# A nanobody against a thioredoxin-like domain from Ignavibacterium

The starting design is a nanobody whose CDR3 lies along an exposed strand of the target, a thioredoxin-like fold domain-containing protein from Ignavibacterium.

Target sequence: MDLTLIVKDNCDACLRVEKALIKLADKRKEIILTVVNIKDLPQPKTQICPALFVNQELYSYGDFNEDKLIAYLQKQYDNGACKNAVYKSN

Starting nanobody: DVQLVESGGGLVHPGGSLRLSCAASGRTISNYAVGWFRQAPGKDREFVAAISGSGGNTYYADSVQGRFTISRDNDKNSVYLQMNSLKPEDTAVYYCAAARRYYKVFDSDYYAYWGRGTQVTVSS

Residues are numbered sequentially along each chain, not by an antibody scheme. All structures and outcomes here are computed predictions, and none is a laboratory measurement.

The binder's Arg101, Tyr103 and Val105 pair backbone to backbone with the target's Leu33 and Val35, as strands do in a sheet. Arg101 also hydrogen-bonds to the target backbone at Ala25 and Ile31, close to the like-charged Lys29. Binder Tyr102 and Lys104 reach Glu18 on a target helix, while Phe106 rests against the target's Val36 and Asp40. From CDR2, Tyr59 touches target Leu41.

Each variant is built on, and compared with, the best design so far, called the incumbent.

## 1. Tyrosine 102 to phenylalanine

Changing tyrosine 102 to phenylalanine in CDR3 makes predicted affinity much lower. The tyrosine lies against the target's Ile22, Leu33 and Val35 and hydrogen-bonds to Glu18, whereas the variant has no reliable placement on the target. Phenylalanine keeps the ring and lacks only the hydroxyl, which suggests that the bond to Glu18 helps hold the loop in position.

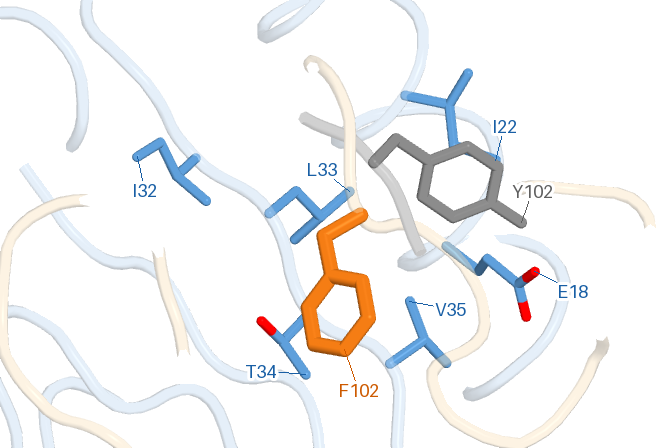
Tyrosine 102 to phenylalanine near target Glu18, Ile22, Leu33 and Val35, with the old side chain gray, the new one orange and target residues blue. These views use one predicted model apiece and draw its polar contacts as dashes; the text counts only contacts that most of the models share.

## 2. Glycine 56 to glutamine, phenylalanine 106 to glycine

Together, glycine 56 to glutamine in CDR2 and phenylalanine 106 to glycine in CDR3 are predicted to destabilize the complex. Binder residue 56 goes from grazing the target's Gln56 to forming a backbone hydrogen bond with it. Binder Asn57 also bonds to that residue, and binder Gln65 meets target Pro42. However, Gly106 gives up the ring's contact with target Val36 and Asp40, and Tyr103 stops packing against target Leu33. The lost packing may outweigh the gains, though this variant cannot separate the changes.

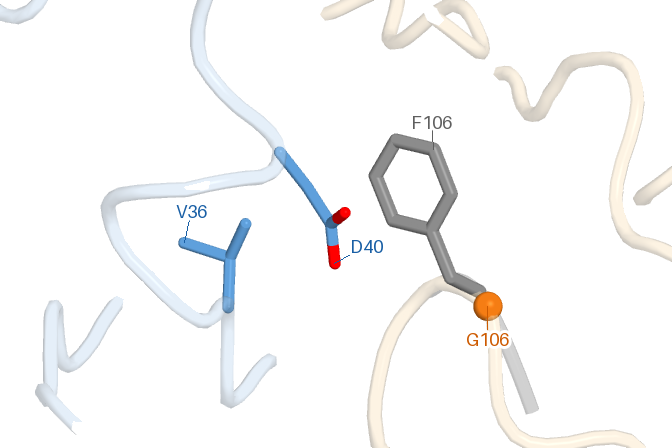
Phenylalanine 106 to glycine, with target Val36 and Asp40.

## 3. Tyrosine 103 to tryptophan, lysine 104 to arginine

Predicted affinity is far lower with tyrosine 103 to tryptophan and lysine 104 to arginine. In the incumbent, Tyr103 pairs with the target strand, covers Leu33 and Thr34 and hydrogen-bonds to Thr34, while Lys104 forms a salt bridge with target Glu18. With both CDR3 side chains enlarged, no dependable bound arrangement emerges. Either change could be responsible.

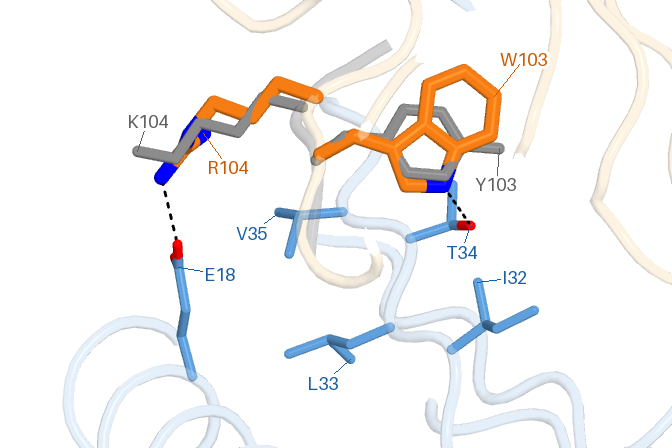
Tyrosine 103 to tryptophan and lysine 104 to arginine, beside target Glu18 and Ile32 through Val35.

## 4. Lysine 104 to arginine

On its own, lysine 104 to arginine is predicted to stabilize the complex, and this variant becomes the incumbent. Arginine keeps both the salt bridge to target Glu18 and the packing against Val35, so the contacts do not explain the gain. Its flat guanidinium group may simply meet the carboxylate with better geometry. The result also points to Trp103, alone or in combination, as the problem in variant 3.

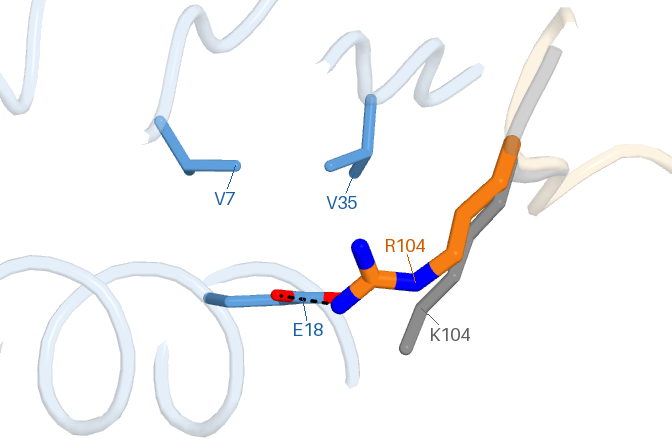
Lysine 104 to arginine, with target Val7, Glu18 and Val35.

## 5. Serine 54 to tryptophan, arginine 104 to serine

Combining serine 54 to tryptophan with arginine 104 to serine is predicted to be very harmful. The incumbent's Ser54, in CDR2, hydrogen-bonds to target Asp2, and its Arg104 pairs with target Glu18. The variant cannot be placed with confidence. Serine cannot form the salt bridge and tryptophan may crowd the surface near Asp2, but their shares of the loss are unknown.

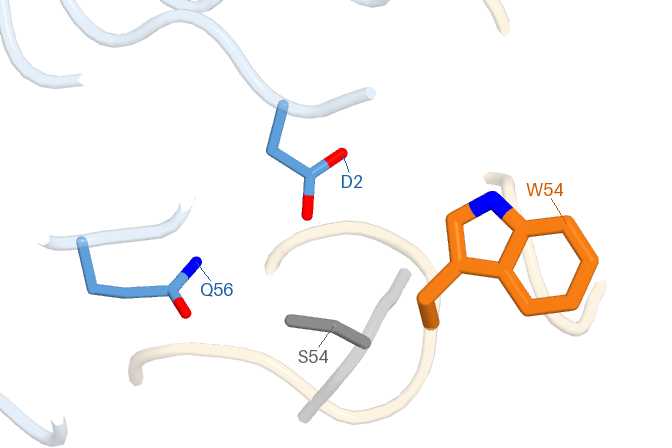
Serine 54 to tryptophan, laid onto the earlier design's pose near target Asp2 and Gln56.

## 6. Serine 54 to lysine, tyrosine 103 to histidine

With serine 54 to lysine and tyrosine 103 to histidine, predicted affinity is higher, and both changes join Arg104 in the incumbent. Lys54 makes a backbone hydrogen bond to target Asp2 and lies against Ile32, with no salt bridge evident. His103 preserves the strand pairing and the contacts with target Thr34, although its smaller ring no longer packs against Leu33.

Elsewhere in CDR2, Ser52, Gly55 and Asn57 gain hydrogen bonds to the target's Thr34, Asp2 and Gln56 respectively, while Tyr59 leaves Leu41. A better-seated CDR2 plausibly explains the gain, but neither change can be credited separately.

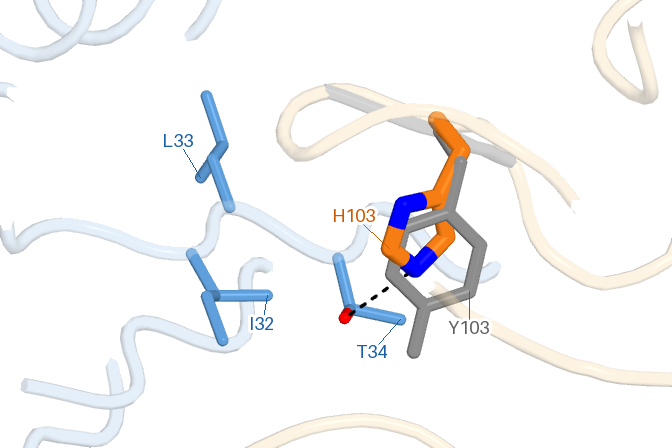
Tyrosine 103 to histidine, with target Ile32, Leu33 and Thr34.

## 7. Serine 52 to glutamate

Serine 52 to glutamate is predicted to destabilize the complex severely. The serine hydrogen-bonds to target Thr34, which the glutamate only brushes. Binder Lys54 and Gly55 also lose their bonds to target Asp2, and Asn57 its bond to target Gln56, with only Tyr59's return to Leu41 in exchange. A longer, charged side chain seems to unseat much of CDR2.

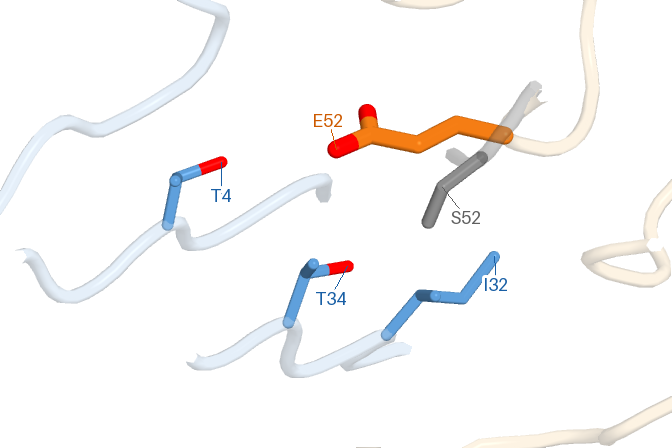
Serine 52 to glutamate, with target Thr4, Ile32 and Thr34.

## 8. Asparagine 57 to tyrosine

Replacing asparagine 57 with tyrosine leaves predicted affinity much lower. The asparagine both touches and hydrogen-bonds to the target's Gln56. The tyrosine spreads across target Asp2, Asn55 and Gln56 but lacks that bond. On this polar patch, broader contact from a bulky ring apparently cannot replace a well-placed hydrogen bond.

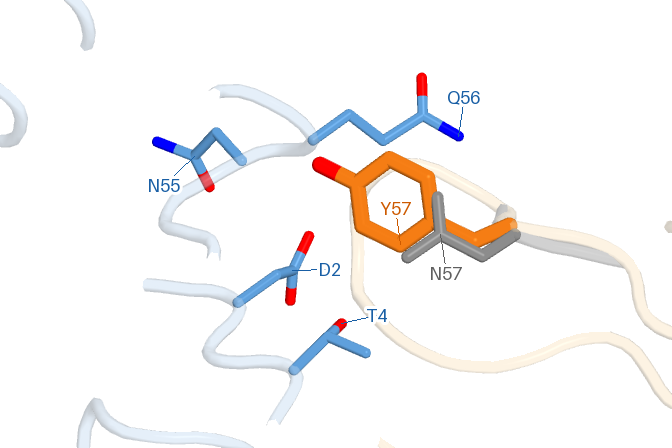
Asparagine 57 to tyrosine, with target Asp2, Thr4, Asn55 and Gln56.

## 9. Glycine 55 to proline

Glycine 55 to proline is predicted to be strongly harmful. The glycine makes a backbone hydrogen bond to target Asp2, while the proline loses it and has only marginal contact with target Gln56. Proline has no backbone NH to donate and restricts the shape of the loop, and either property could account for the loss.

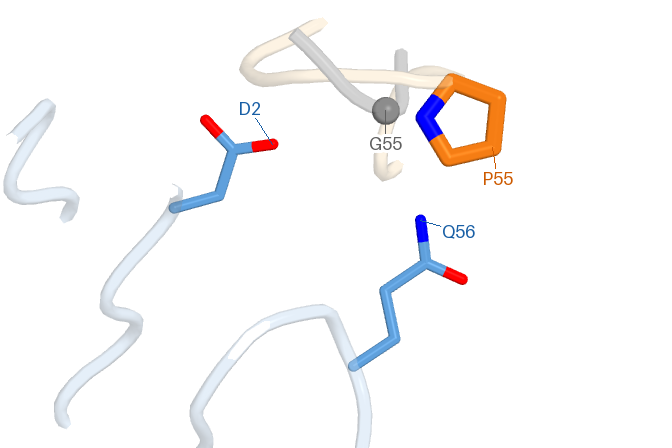
Glycine 55 to proline, with target Asp2 and Gln56.

## 10. Arginine 104 to methionine

Predicted affinity drops sharply when arginine 104 changes to methionine. The incumbent's salt bridge to target Glu18 and packing against Val35 give way to an uncertain placement of the whole binder. Methionine is long and flexible enough to offer similar packing, so the missing positive charge is the likely cause.

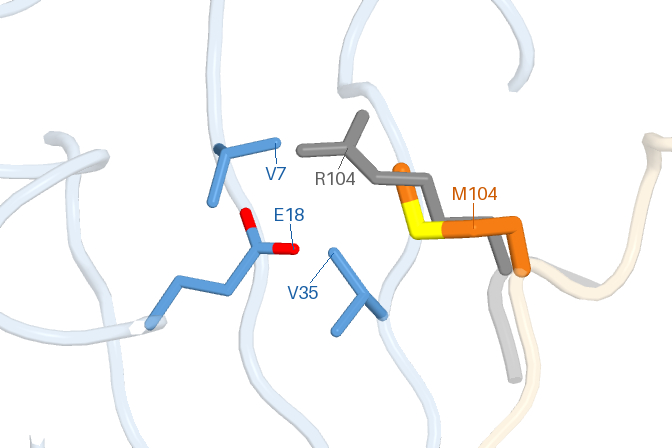
Arginine 104 to methionine, with target Val7, Glu18 and Val35.

## 11. Glycine 55 to leucine

Changing glycine 55 to leucine is predicted to be helpful, and Leu55 is carried into the incumbent. It retains the backbone hydrogen bond to target Asp2 and adds side-chain contact with the target's Asn55 and Gln56. This position evidently has room for a side chain, which suggests that proline's difficulty lies in its backbone.

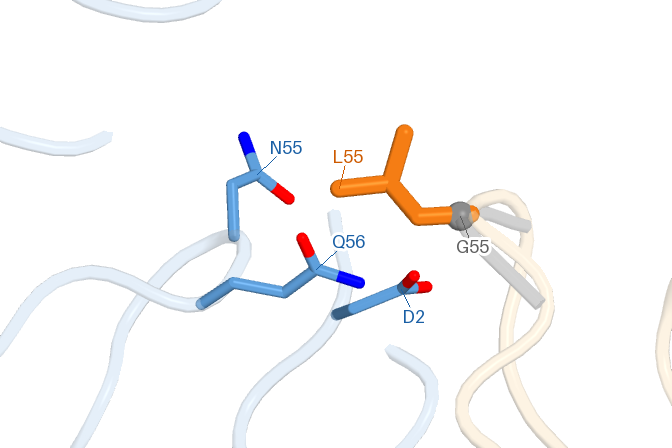
Glycine 55 to leucine, with target Asp2, Asn55 and Gln56.

## 12. Tyrosine 102 to aspartate

Tyrosine 102 to aspartate is predicted to destabilize the complex greatly. The tyrosine hydrogen-bonds to target Glu18 and nestles among Glu18, Ile22, Leu33 and Val35, but the variant yields no trustworthy pose. Aspartate removes the ring and would bring a negative charge to a largely hydrophobic patch beside a glutamate. Taken with variant 1, this suggests that the site wants the hydroxyl and probably the ring that positions it.

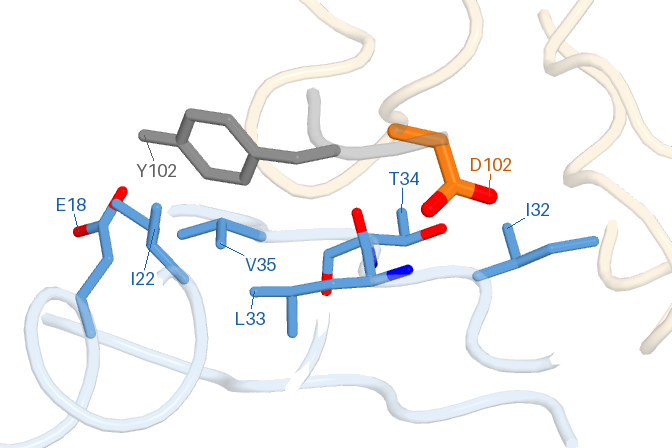
Tyrosine 102 to aspartate, laid onto the earlier design's pose near target Glu18, Ile22, Leu33 and Val35.

## 13. Phenylalanine 106 to glycine

Made alone, phenylalanine 106 to glycine gives a far lower predicted affinity. The ring's contact with target Val36 and Asp40 disappears. Binder Val105 trades target Thr34 for Val36, and Tyr59 picks up Leu41, but these adjustments do not compensate. The phenylalanine probably anchors this end of CDR3, which also fits variant 2, although that variant has a different background.

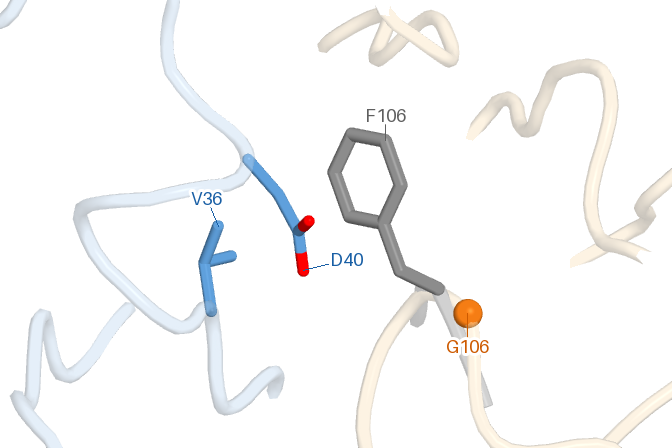
Phenylalanine 106 to glycine, beside target Val36 and Asp40.

## 14. Serine 52 to threonine

Serine 52 to threonine is predicted to be harmless but no better, so the incumbent keeps its serine. The hydrogen bond to target Thr34 fades to a light touch, while binder Tyr59 gains contact with target Leu41 and Val105 with Val36. That bond therefore looks dispensable. Glutamate's penalty in variant 7 more likely comes from its size or charge disturbing the neighboring CDR2 bonds.

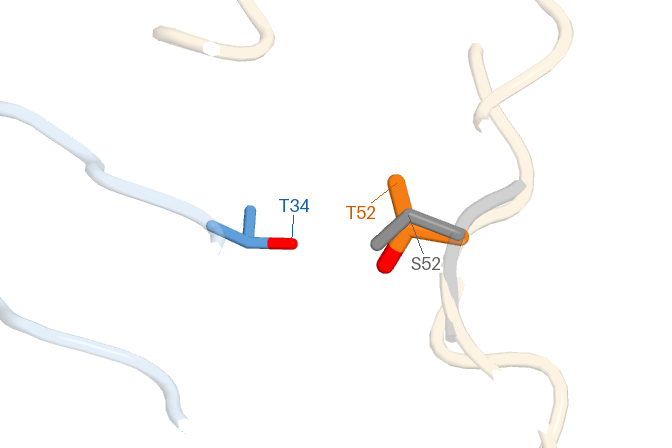
Serine 52 to threonine, with target Thr34.

## 15. Arginine 104 to glutamine

With arginine 104 changed to glutamine, predicted affinity is much lower. Glutamine still lies against target Val35 and hydrogen-bonds to Glu18, but the salt bridge is gone and the binder shifts on the target. A neutral hydrogen bond appears to be a poor substitute for a charge pair, consistent with the methionine result.

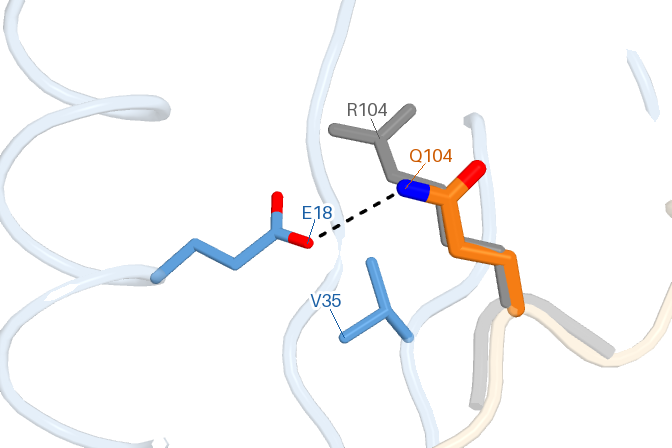
Arginine 104 to glutamine, with target Glu18 and Val35.

## 16. Valine 105 to isoleucine

Valine 105 to isoleucine leaves predicted affinity about level, and the change is not kept. Isoleucine preserves the backbone pairing with target Val35 and the contact with Thr34, and it also reaches Val36. Both side chains are beta-branched and suit a strand, which may matter more than the extra contact.

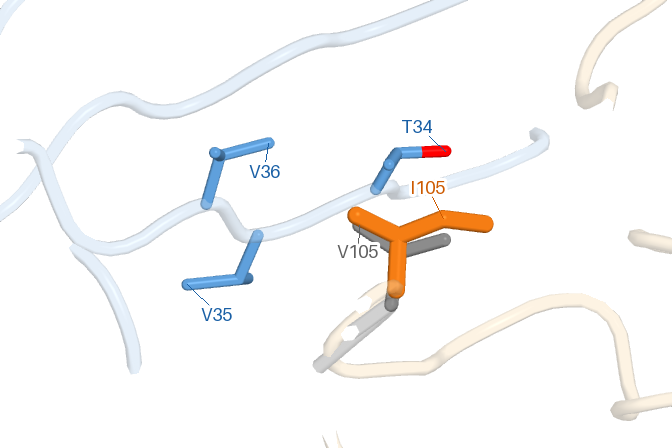
Valine 105 to isoleucine, with target Thr34, Val35 and Val36.

## 17. Asparagine 57 to serine, tyrosine 59 to phenylalanine

The pairing of asparagine 57 to serine with tyrosine 59 to phenylalanine is predicted to be neutral, so the incumbent stands. Ser57 keeps the hydrogen bond to target Gln56 while losing the packing against it. Tyr59 lies on target Thr34 and Val36 in the incumbent; Phe59 keeps only Thr34, and binder Val105 picks up Val36. Unlike tyrosine in variant 8, serine preserves the polar link at position 57, which may be why it is tolerated here.

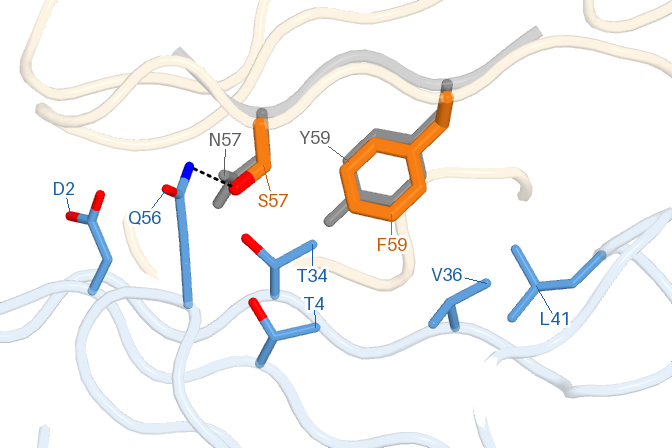
Asparagine 57 to serine and tyrosine 59 to phenylalanine, with target Asp2, Thr34, Val36 and Gln56.

## 18. Tyrosine 59 to phenylalanine, valine 105 to isoleucine

Predicted affinity is essentially unchanged by tyrosine 59 to phenylalanine with valine 105 to isoleucine, and neither is adopted. Phe59 again holds target Thr34 but lets go of Val36, which Ile105 reaches while keeping its strand pairing. Since isoleucine alone is also neutral, the Tyr59 hydroxyl seems to contribute little, at least while position 105 covers Val36.

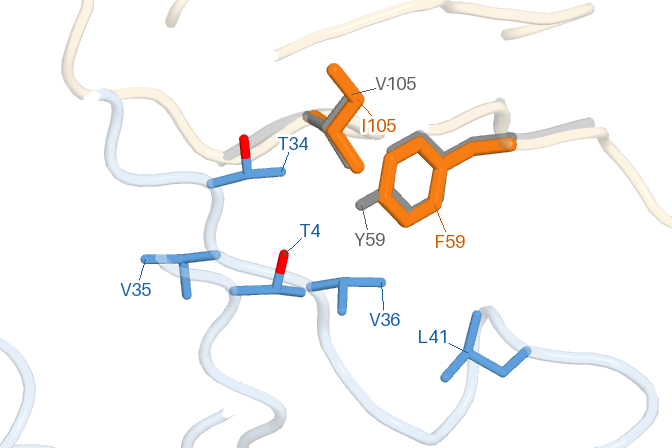
Tyrosine 59 to phenylalanine and valine 105 to isoleucine, with target Thr34, Val35, Val36 and Leu41.

## What this target wants

The best design is variant 11, which carries serine 54 to lysine, glycine 55 to leucine, tyrosine 103 to histidine and lysine 104 to arginine. Its interface is modelled with confidence, and its predicted affinity is far higher than the starting design's.

Final nanobody: DVQLVESGGGLVHPGGSLRLSCAASGRTISNYAVGWFRQAPGKDREFVAAISGKLGNTYYADSVQGRFTISRDNDKNSVYLQMNSLKPEDTAVYYCAAARRYHRVFDSDYYAYWGRGTQVTVSS

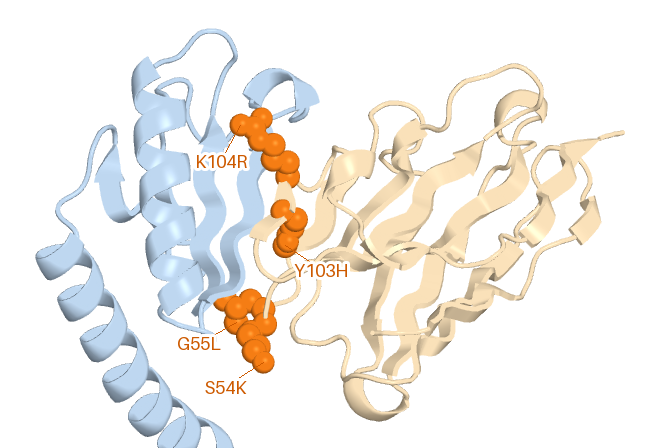
The final complex, with the target pale blue, the binder pale orange and the side chains that differ from the start as orange spheres.

The predictions favor a CDR3 that pairs with the target strand at Leu33 and Val35 through binder positions 101, 103 and 105, and that holds target Glu18 with both Tyr102 and a positive side chain at 104, preferably arginine. Position 103 accepts tyrosine or histidine, the latter tested only alongside Lys54. Valine or isoleucine serves at 105, and Phe106 supplies packing against target Val36 and Asp40.

In CDR2, they favor a small, neutral residue at 52 and backbone hydrogen bonds from 54 and 55 to target Asp2, with leucine at 55 adding contact. Position 57 suits a compact polar side chain that bonds to target Gln56, and 59 takes tyrosine or phenylalanine.

The changes to avoid, by these predictions, are loss of the hydroxyl at 102, the charge at 104 or the ring at 106, along with glutamate at 52, proline at 55, tyrosine at 57 and probably tryptophan at 103.